# Tuning a minibinder against D,D-heptose 1,7-bisphosphate phosphatase

The target is D,D-heptose 1,7-bisphosphate phosphatase from Bacteroidales.

Target sequence: MDWKNIINDDWTLFLDRDGVINVRIIDGYVTKIEEFEFLPNVIEAFKIFKNKFKRIIVVTNQQGVGKGLMKNEDVEKVHEFMIQEIKSNDGNIDKVYFCPQLKSETDNYRKPSPKMAFFAKNDFPEIDFSKSIMIGDMNSDVEFGINAGMKTIFVGDNELKVNPDDKFNSLYDFAKTL

Starting binder: NDSGDPNSPGSKARRAELSEKIRELLKEFNVMSKEYARRLKEAGEEDIERVKEDNKKKLEAFEERYYVLYRKRAAA

Here is the predicted structure of the unmutated complex.
């Protein structure tokens, strides 16, 4: 009930990629298009999101680049594929930001740092974080949202150690409430 | 900033205080964002680039203030 009254067409949706949009690779990374698999009904979720949100932004940590397992260009090709599949099916993504850095790097901008939200704000000045939602499947995603002053939604069944504003089994389960 | 127990009541209280300061700073940022949107809408063609550049500087200054608090909280 409250979610329908709060969310309007001037709101921004921020999404994690792995474990939210695509199947997470256990102990590995998506390094090429062939390894990218949409989670169930994500394409249908994006059709709903296009009609509900002014901006749809993806923010993702991609430590595989820092580990030398792939290049920036490899990540970009995967993202181009993801965006094109979503757009070809009546969905939208306005921009994807990724952090290629290792956890161990000083001054890295990995989530839970809200730096990628600030990147998005610079590119889309109308973004109001108090009218934004961060959705993720990890504690660092919920922390990212809290650190940026957003509403937070957790999806999936990973162990939570922080308090999101709401939880769903999947991205599509959230989308159905809109 | 001390290497003491991160779960001590003192460390938790300091992190809570810094979190509140961050929330107040984010409110200031939201006001800044609305001001920028208004200035862009009102700007003449010859002023648009100056308004964008002014906003870029304000965002950089805000982020610097934000990360001072963010790093202090991480160290607490």
């Amino acid at each position: 009930m409250d979610w329908k009254n709060i969310i309007n067409d001037d709101w921004t949706l921020f999404l994690d990629r792995d474990g939210v949009i695509n199947v997470r690779i256990i102990d590995g990374y998506v390094t090429k298009i062939e390894e990218f698999e949409f989670l169930p009904n994500v394409i249908e979720a994006f059709k709903i999101f296009k009609n509900k949100f002014k901006r749809i932004i993806v923010v993702t940590n991609q430590q595989g680049v820092g580990k030398g397992l792939m290049k920036n260009e490899d990540v970009e090709k995967v993202h181009e594929f993801m965006i094109q599949e979503i757009k070809s099916n009546d969905g939208n993504i306005d921009k994807v930001y990724f952090c290629p850095q290792l956890k161990s790097e000083t001054d890295n901008y990995r989530k839970p740092s809200p730096k990628m939200a600030f990147f998005a704000k610079n590119d889309f000045p109308e973004i109001d974080f108090s009218k934004s939602i961060m959705i993720g499947d990890m504690n660092s995603d919920v922390e990212f949202g809290i650190n940026a002053g957003m509403k937070t939604i957790f999806v999936g069944d990973n162990e939570l150690k922080v308090n999101p504003d709401d939880k769903f089994n999947s991205l599509y389960d959230f989308a159905k409430t809109l | 900033n001390d290497s003491g127990d991160p779960n001590s009541p003192g460390s938790k209280a300091r992190r809570a205080e810094l979190s509140e300061k961050i929330r107040e700073l984010l409110k200031e940022f939201n006001v800044m964002s609305k001001e920028y949107a208004r200035r862009l809408k009102e700007a003449g063609e010859e002023d648009i680039e100056r308004v964008k550049e002014d906003n870029k500087k304000k965002l950089e200054a805000f982020e610097e203030r934000y990360y001072v608090l963010y790093r202090k909280r991480a160290a607490a």

All structures and binding outcomes here come from computed models of the complex, not from measurements.

## 1. Y66I

Following Y66I, the predicted complex is far less stable. In the starting design, Y66 on the binder's second helix lies against the target's P114 and F118 and hydrogen-bonds to the backbone of N147. With isoleucine, the model finds no reliable binding position. A short, branched side chain offers neither a flat ring nor a hydroxyl, and either loss could matter. The starting design remains the incumbent.

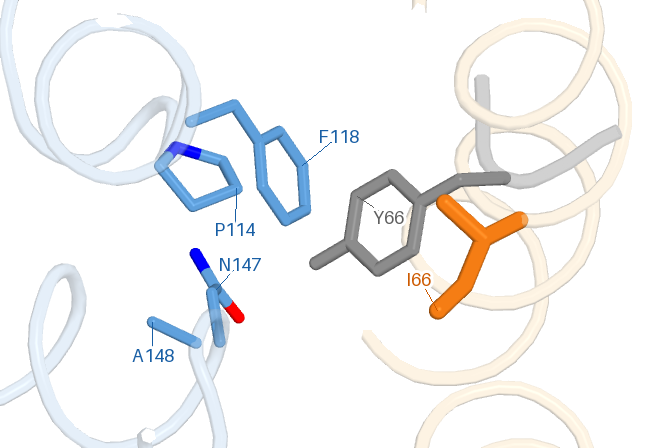
Y66I near the target's P114, F118 and N147, with the old side chain in gray, the new one in orange and target residues in blue. Only one of the repeated predictions is pictured each time, with dashes for its possible hydrogen bonds; the text goes by what most predictions agree on, which may be fewer bonds.

## 2. F29L/L59M/E63D

For the F29L/L59M/E63D variant, predicted affinity declines sharply. On the binder's first helix, F29 touches the target's K121 and F129; leucine keeps K121 but trades F129 for F118. On the second helix, M59 only grazes the target, much as leucine did, while D63 keeps the salt bridge to K115 but no longer reaches F118.

New hydrogen bonds form elsewhere, to the target's K121 and N122, but binder Y70 leaves P114. Lost nonpolar packing may outweigh the polar gains, and the incumbent stays.

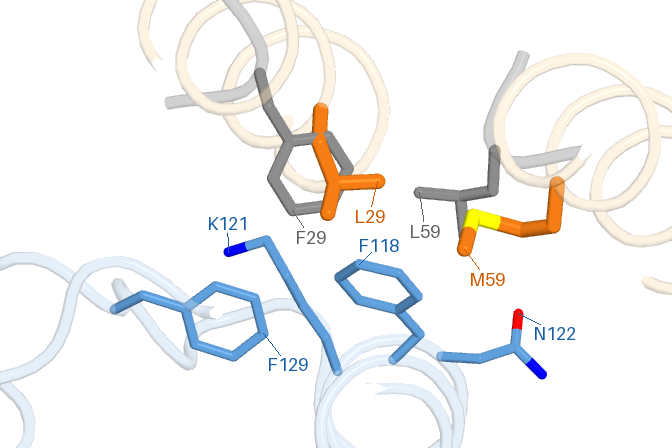
F29L and L59M beside the target's F118, K121, N122 and F129.

## 3. K21Q/E63L

In silico, K21Q/E63L should lower affinity for the target. Binder position 21 makes no lasting contact with either side chain. At 63, leucine still meets the target's F118, but without a negative charge it cannot pair with K115. That lost salt bridge is a plausible cost in this setting, though the two changes are not tested apart. Neither is kept.

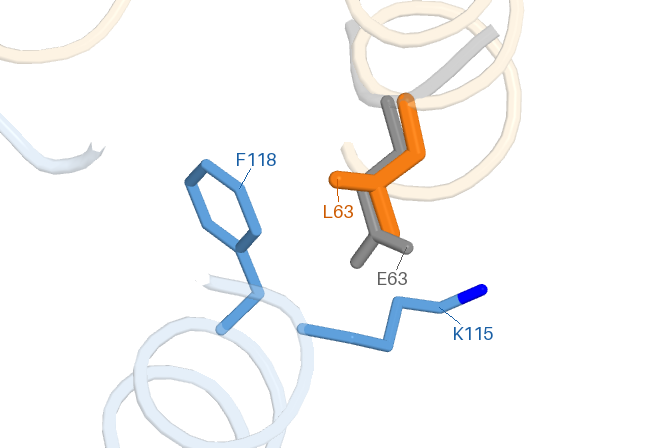
E63L next to the target's K115 and F118.

## 4. Y66F/Y67L

According to the prediction, Y66F/Y67L makes the binder much worse at holding the target, and it cannot be placed with confidence. Binder Y67 normally rests against the target's P114, K115 and F118, with hydrogen bonds to S113 and the K115 backbone. Leucine removes both its ring and its hydroxyl, while F66 lacks the hydroxyl to bond to the target's N147 backbone. Either change could be responsible, and both are dropped.

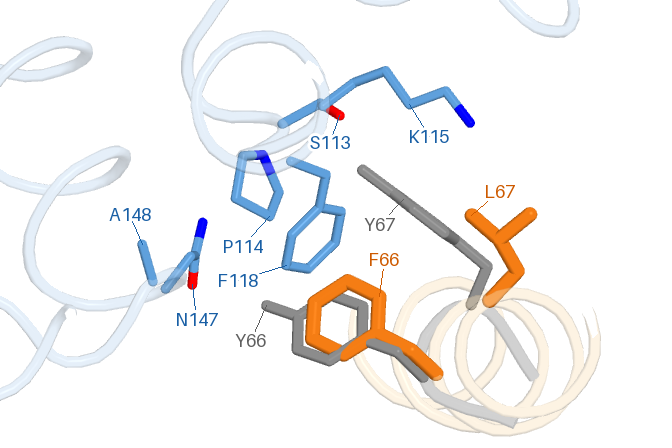
Y66F and Y67L, laid onto the earlier design's pose, with the target's S113, P114, K115, F118 and N147.

## 5. Y67F/K72M

Binding after Y67F/K72M is predicted to be stronger. Binder F67 gives up the tyrosine's hydrogen bonds yet stays against the target's P114, K115 and F118. Position 72 has no steady contact before or after.

The ring seems to be the useful part of residue 67, perhaps because a partly buried hydroxyl barely repays the cost of leaving water. A contribution from M72 cannot be excluded. This variant becomes the incumbent.

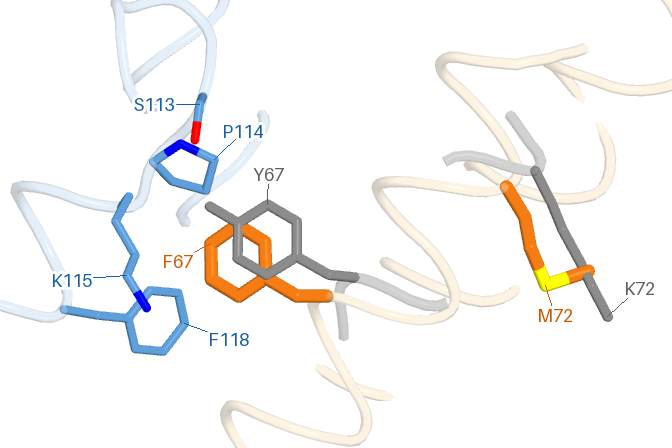
Y67F and K72M, shown with the target's S113, P114, K115 and F118.

## 6. N30Q

Following N30Q, the modelled complex is more stable. On the binder's first helix, N30 only brushes the target's D128 and S130. Glutamine carries the same amide one carbon farther out, and it now lies against S130 and hydrogen-bonds to it. The gain belongs to this change alone, with extra reach the likely reason. Q30 joins the incumbent.

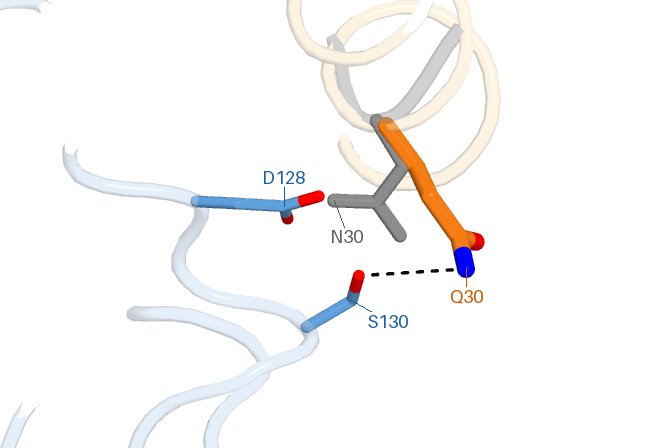
N30Q beside the target's D128 and S130.

## 7. Y66W/F67W

For the Y66W/F67W variant, computed affinity falls steeply, and no dependable pose emerges. The incumbent's rings at 66 and 67 both sit against the target's P114 and F118. Tryptophan is aromatic too, but a pair of its larger ring systems may overcrowd this shared surface, and it cannot put a hydroxyl where Y66 does. The incumbent is unchanged.

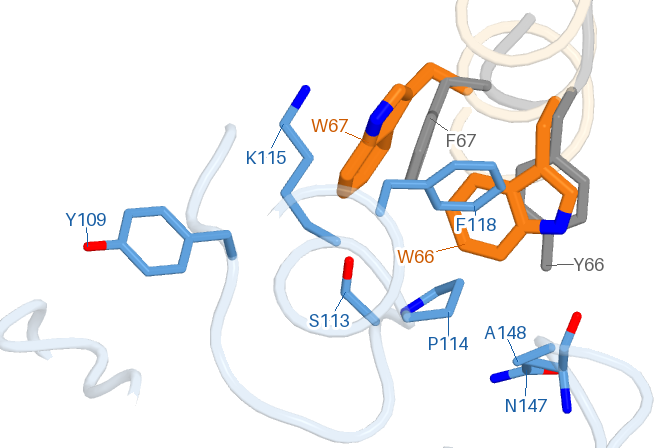
Y66W and F67W, laid onto the earlier design's pose, near the target's P114, K115, F118 and N147.

## 8. R39E/L59F/Y70F

In silico, R39E/L59F/Y70F should raise affinity for the target. Binder L59 touches the target's K121 and N122, and phenylalanine keeps those while extending to F118, which binder F29 now leaves. F70 loses the tyrosine's hydrogen bond to the target's S113 backbone but still covers S113, P114 and N147. Residue 39 stays out of steady contact.

The added aromatic packing at 59 is an appealing explanation, although this variant does not isolate it. All three changes carry forward.

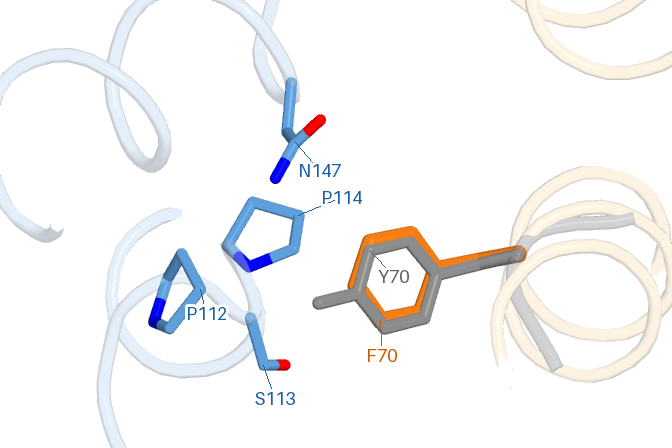
Y70F with the target's P112, S113, P114 and N147.

## 9. D2P/I22M/E63L

According to the prediction, D2P/I22M/E63L makes the binder better at holding the target. Binder P2, in a loop, makes no steady contact, and M22 loses isoleucine's faint touch on the target's N147. L63 again gives up the K115 salt bridge and keeps F118.

This time the binder shifts. Its L26 and F29 both reach the target's F118, and Q30 leaves S130 to hydrogen-bond to K121. Binder S33 and F59 lose their contacts with D128 and K121, respectively.

E63L was also part of the less favorable variant 3, so its value may depend on its neighbors, or the other changes may decide both results. Leucine plausibly suits the more nonpolar cluster now around F118. This is the new incumbent.

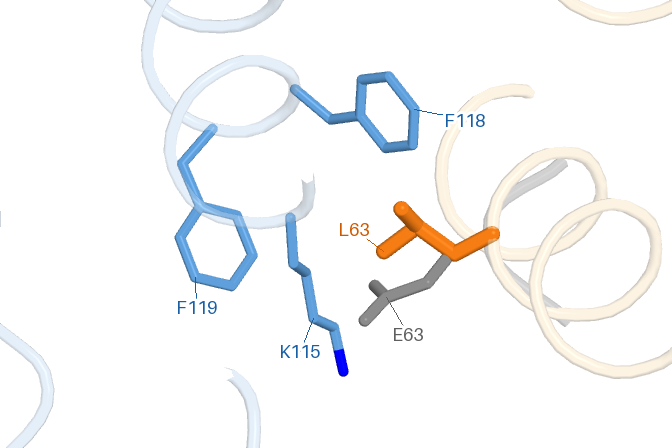
E63L by the target's K115, F118 and F119, with the old binder laid onto the new pose.

## 10. F62M/Y66N/F67Q

Binding after F62M/Y66N/F67Q is expected to be far weaker, and the model cannot settle on a placement. In the incumbent, all three of these binder rings contact the target's F118, and those at 66 and 67 also cover P114. A flexible methionine and two polar amides probably make a poor substitute for those broad nonpolar faces. The changes are discarded.

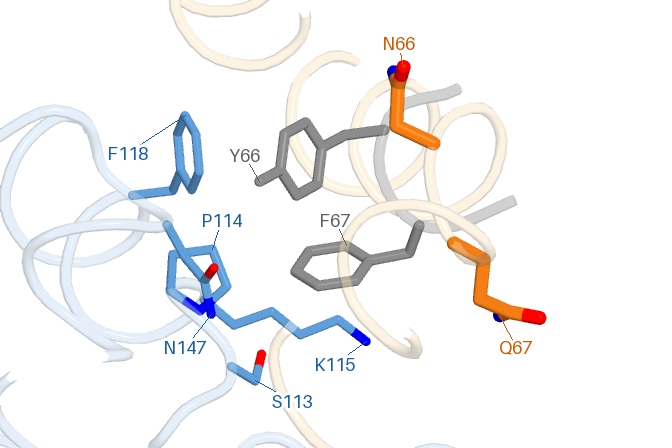
F67Q and Y66N near the target's S113, P114, K115, F118 and N147.

## 11. F29Y/Y36W/F59Y

Following F29Y/Y36W/F59Y, the predicted complex is much less stable, with no trustworthy pose. Binder F29 sits among the target's F118, K121 and F129, F59 against F118, F119 and N122, and Y36 on P125. Every replacement stays aromatic but grows. The new hydroxyls may land where they have no room or partner, or tryptophan may not fit at P125. The incumbent stands.

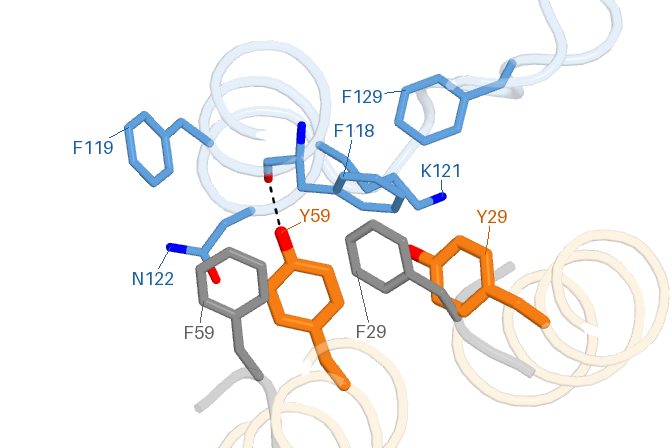
F59Y and F29Y with the target's F118, F119, K121, N122 and F129.

## 12. F70Y

For the F70Y variant, predicted affinity holds about steady. Restoring the binder's original tyrosine brings back the hydrogen bond to the target's S113 backbone, and the ring still rests on S113 and P114. The bond brings no clear benefit, perhaps because it merely replaces bonds to water. This also hints that Y70F did not drive the gain in variant 8, though the pose has since moved. F70 is retained.

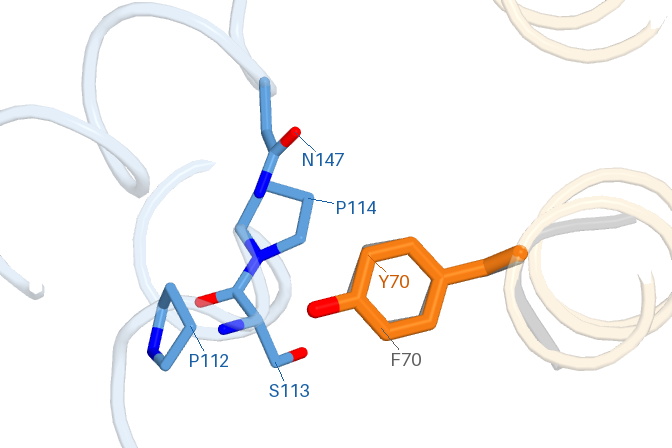
F70Y beside the target's P112, S113, P114 and N147.

## 13. L26K/Y66Q/R71M

In silico, L26K/Y66Q/R71M should greatly lower affinity, and the binder has no well-defined position on the target. K26 puts a charge where leucine meets the target's nonpolar F118 and A148. Q66 removes the ring from P114 and F118, and neutral M71 cannot form arginine's salt bridge with the target's D107. Any of these could be costly, and none is adopted.

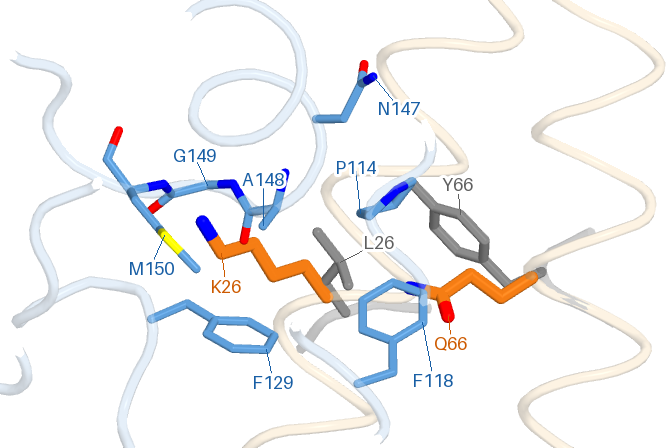
L26K and Y66Q, laid onto the earlier design's pose, near the target's P114, F118, F129, N147 and A148.

## 14. E20A/E35D/E53A

According to the prediction, E20A/E35D/E53A leaves the binder about as good at holding the target. Positions 20 and 35 lie on the binder's first helix and 53 on its second, and none makes steady contact before or after. Removing or shortening these acidic side chains seems to matter little, so the incumbent stays.

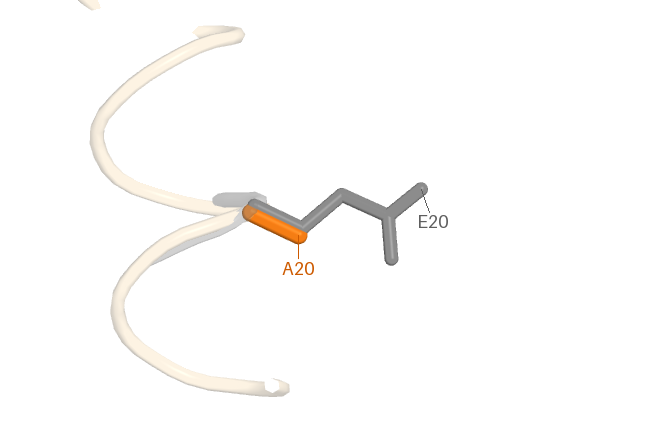
E20A, with no target residue close enough to be drawn.

## 15. R23A/L25V/R71D

Binding after R23A/L25V/R71D is predicted to be much weaker. Binder position 23 stays clear of the target, while V25 gains a contact with F118. At 71, aspartate replaces the salt bridge to the target's D107 with a like charge close by, although it also pairs with K115.

The binder shifts and picks up contacts elsewhere, but its F29 loses F129 and its Q30 loses K121 and D128. Repulsion from D107 may help push it into this less favorable position. The variant is set aside.

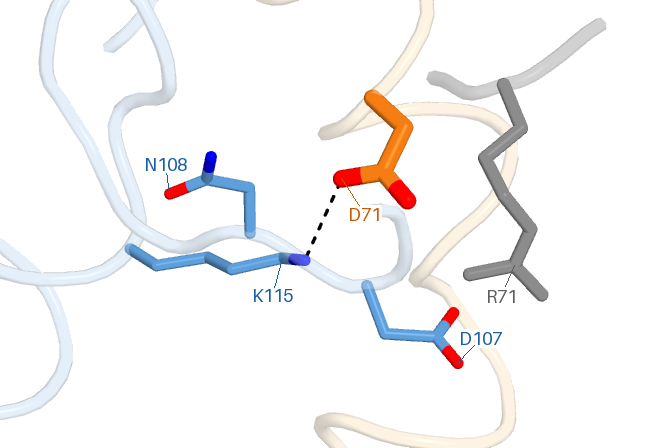
R71D with the target's D107, N108 and K115.

## 16. L26M/N55L/L63A

Following L26M/N55L/L63A, the computed complex is far less stable. Binder M26 keeps the target's A148 but swaps F118 for F129. L55 cannot make asparagine's hydrogen bond to the target's N122 and only skims P125. A63 still touches F118, with less surface to offer.

The pose moves here too: binder F59 regains K121, but F29 parts from F118 and F129, and Q30 loses its bond to K121. The cluster around F118 appears to loosen, and the incumbent is kept.

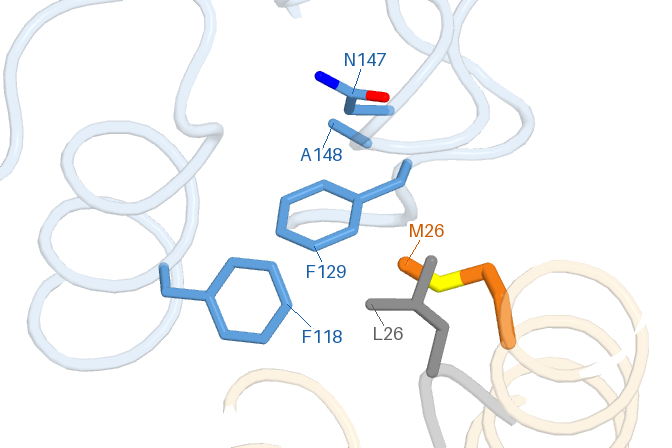
L26M near the target's F118, F129, N147 and A148.

## 17. N55H/F70D

For the N55H/F70D variant, predicted affinity declines. Binder H55 preserves the hydrogen bond to the target's N122. D70, short and charged, loses the ring's hold on the target's S113 and P114, and binder Y66 and R73 both lose their hydrogen bonds to N147. That makes position 70 the likelier cause, since its ring may steady this end of the helix. Neither change is kept.

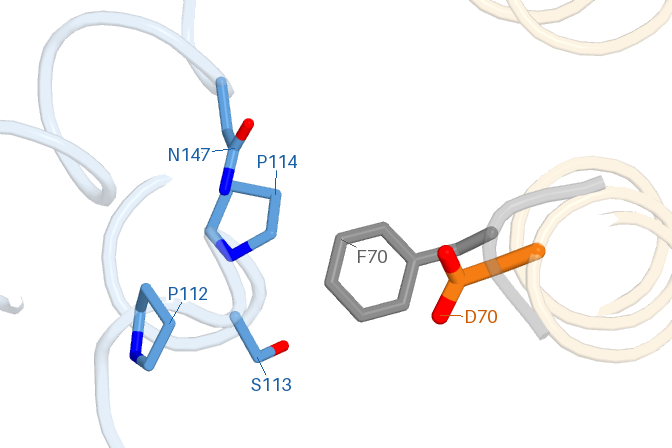
F70D beside the target's P112, S113, P114 and N147.

## What this target wants from a binder

The best design is variant 9, which carries D2P/I22M/N30Q/R39E/L59F/E63L/Y67F/Y70F/K72M relative to the start. It is predicted to bind far better than the starting design, with a confidently modelled interface.

Final binder: NPSGDPNSPGSKARRAELSEKMRELLKEFQVMSKEYARELKEAGEEDIERVKEDNKKKFEAFLERYFVLFRMRAAA

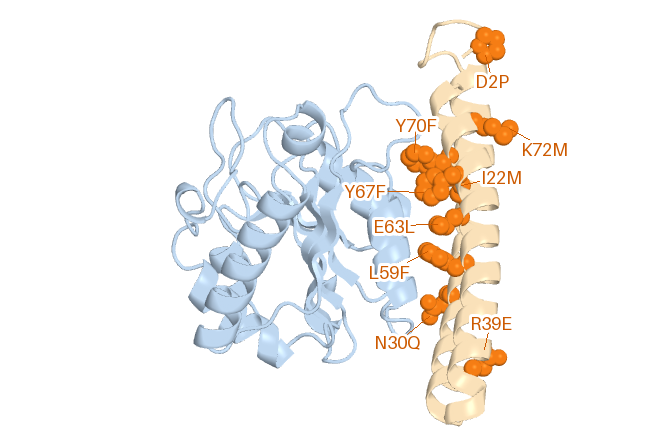
The final complex, with the target in pale blue, the binder in pale orange and side chains that differ from the start as orange spheres.

The predictions favor a nonpolar cluster around the target's F118, built from binder L26, F29, F59, F62, L63, Y66 and F67, though L63 accompanies a gain only once the phenylalanines at 59 and 67 are present. They favor tyrosine at 66: every variant that replaces it loses a reliable pose, including the one that changes nothing else. Phenylalanine suits 67, and either phenylalanine or tyrosine serves at 70, over the target's S113 and P114. Binder Y36 covers P125 at the other end of the site.

Around that core, the models favor glutamine at binder position 30, a hydrogen-bonding side chain at 55 for the target's N122, and a positive charge at 71 for D107. Binder R73 adds a hydrogen bond to N147.

The predictions argue against swapping the core rings for smaller, polar or bulkier side chains, putting a charge at 26, or placing an acid at 70 or 71, although most of this evidence comes from combined changes. They favor well-fitted packing over hydrogen bonds added for their own sake.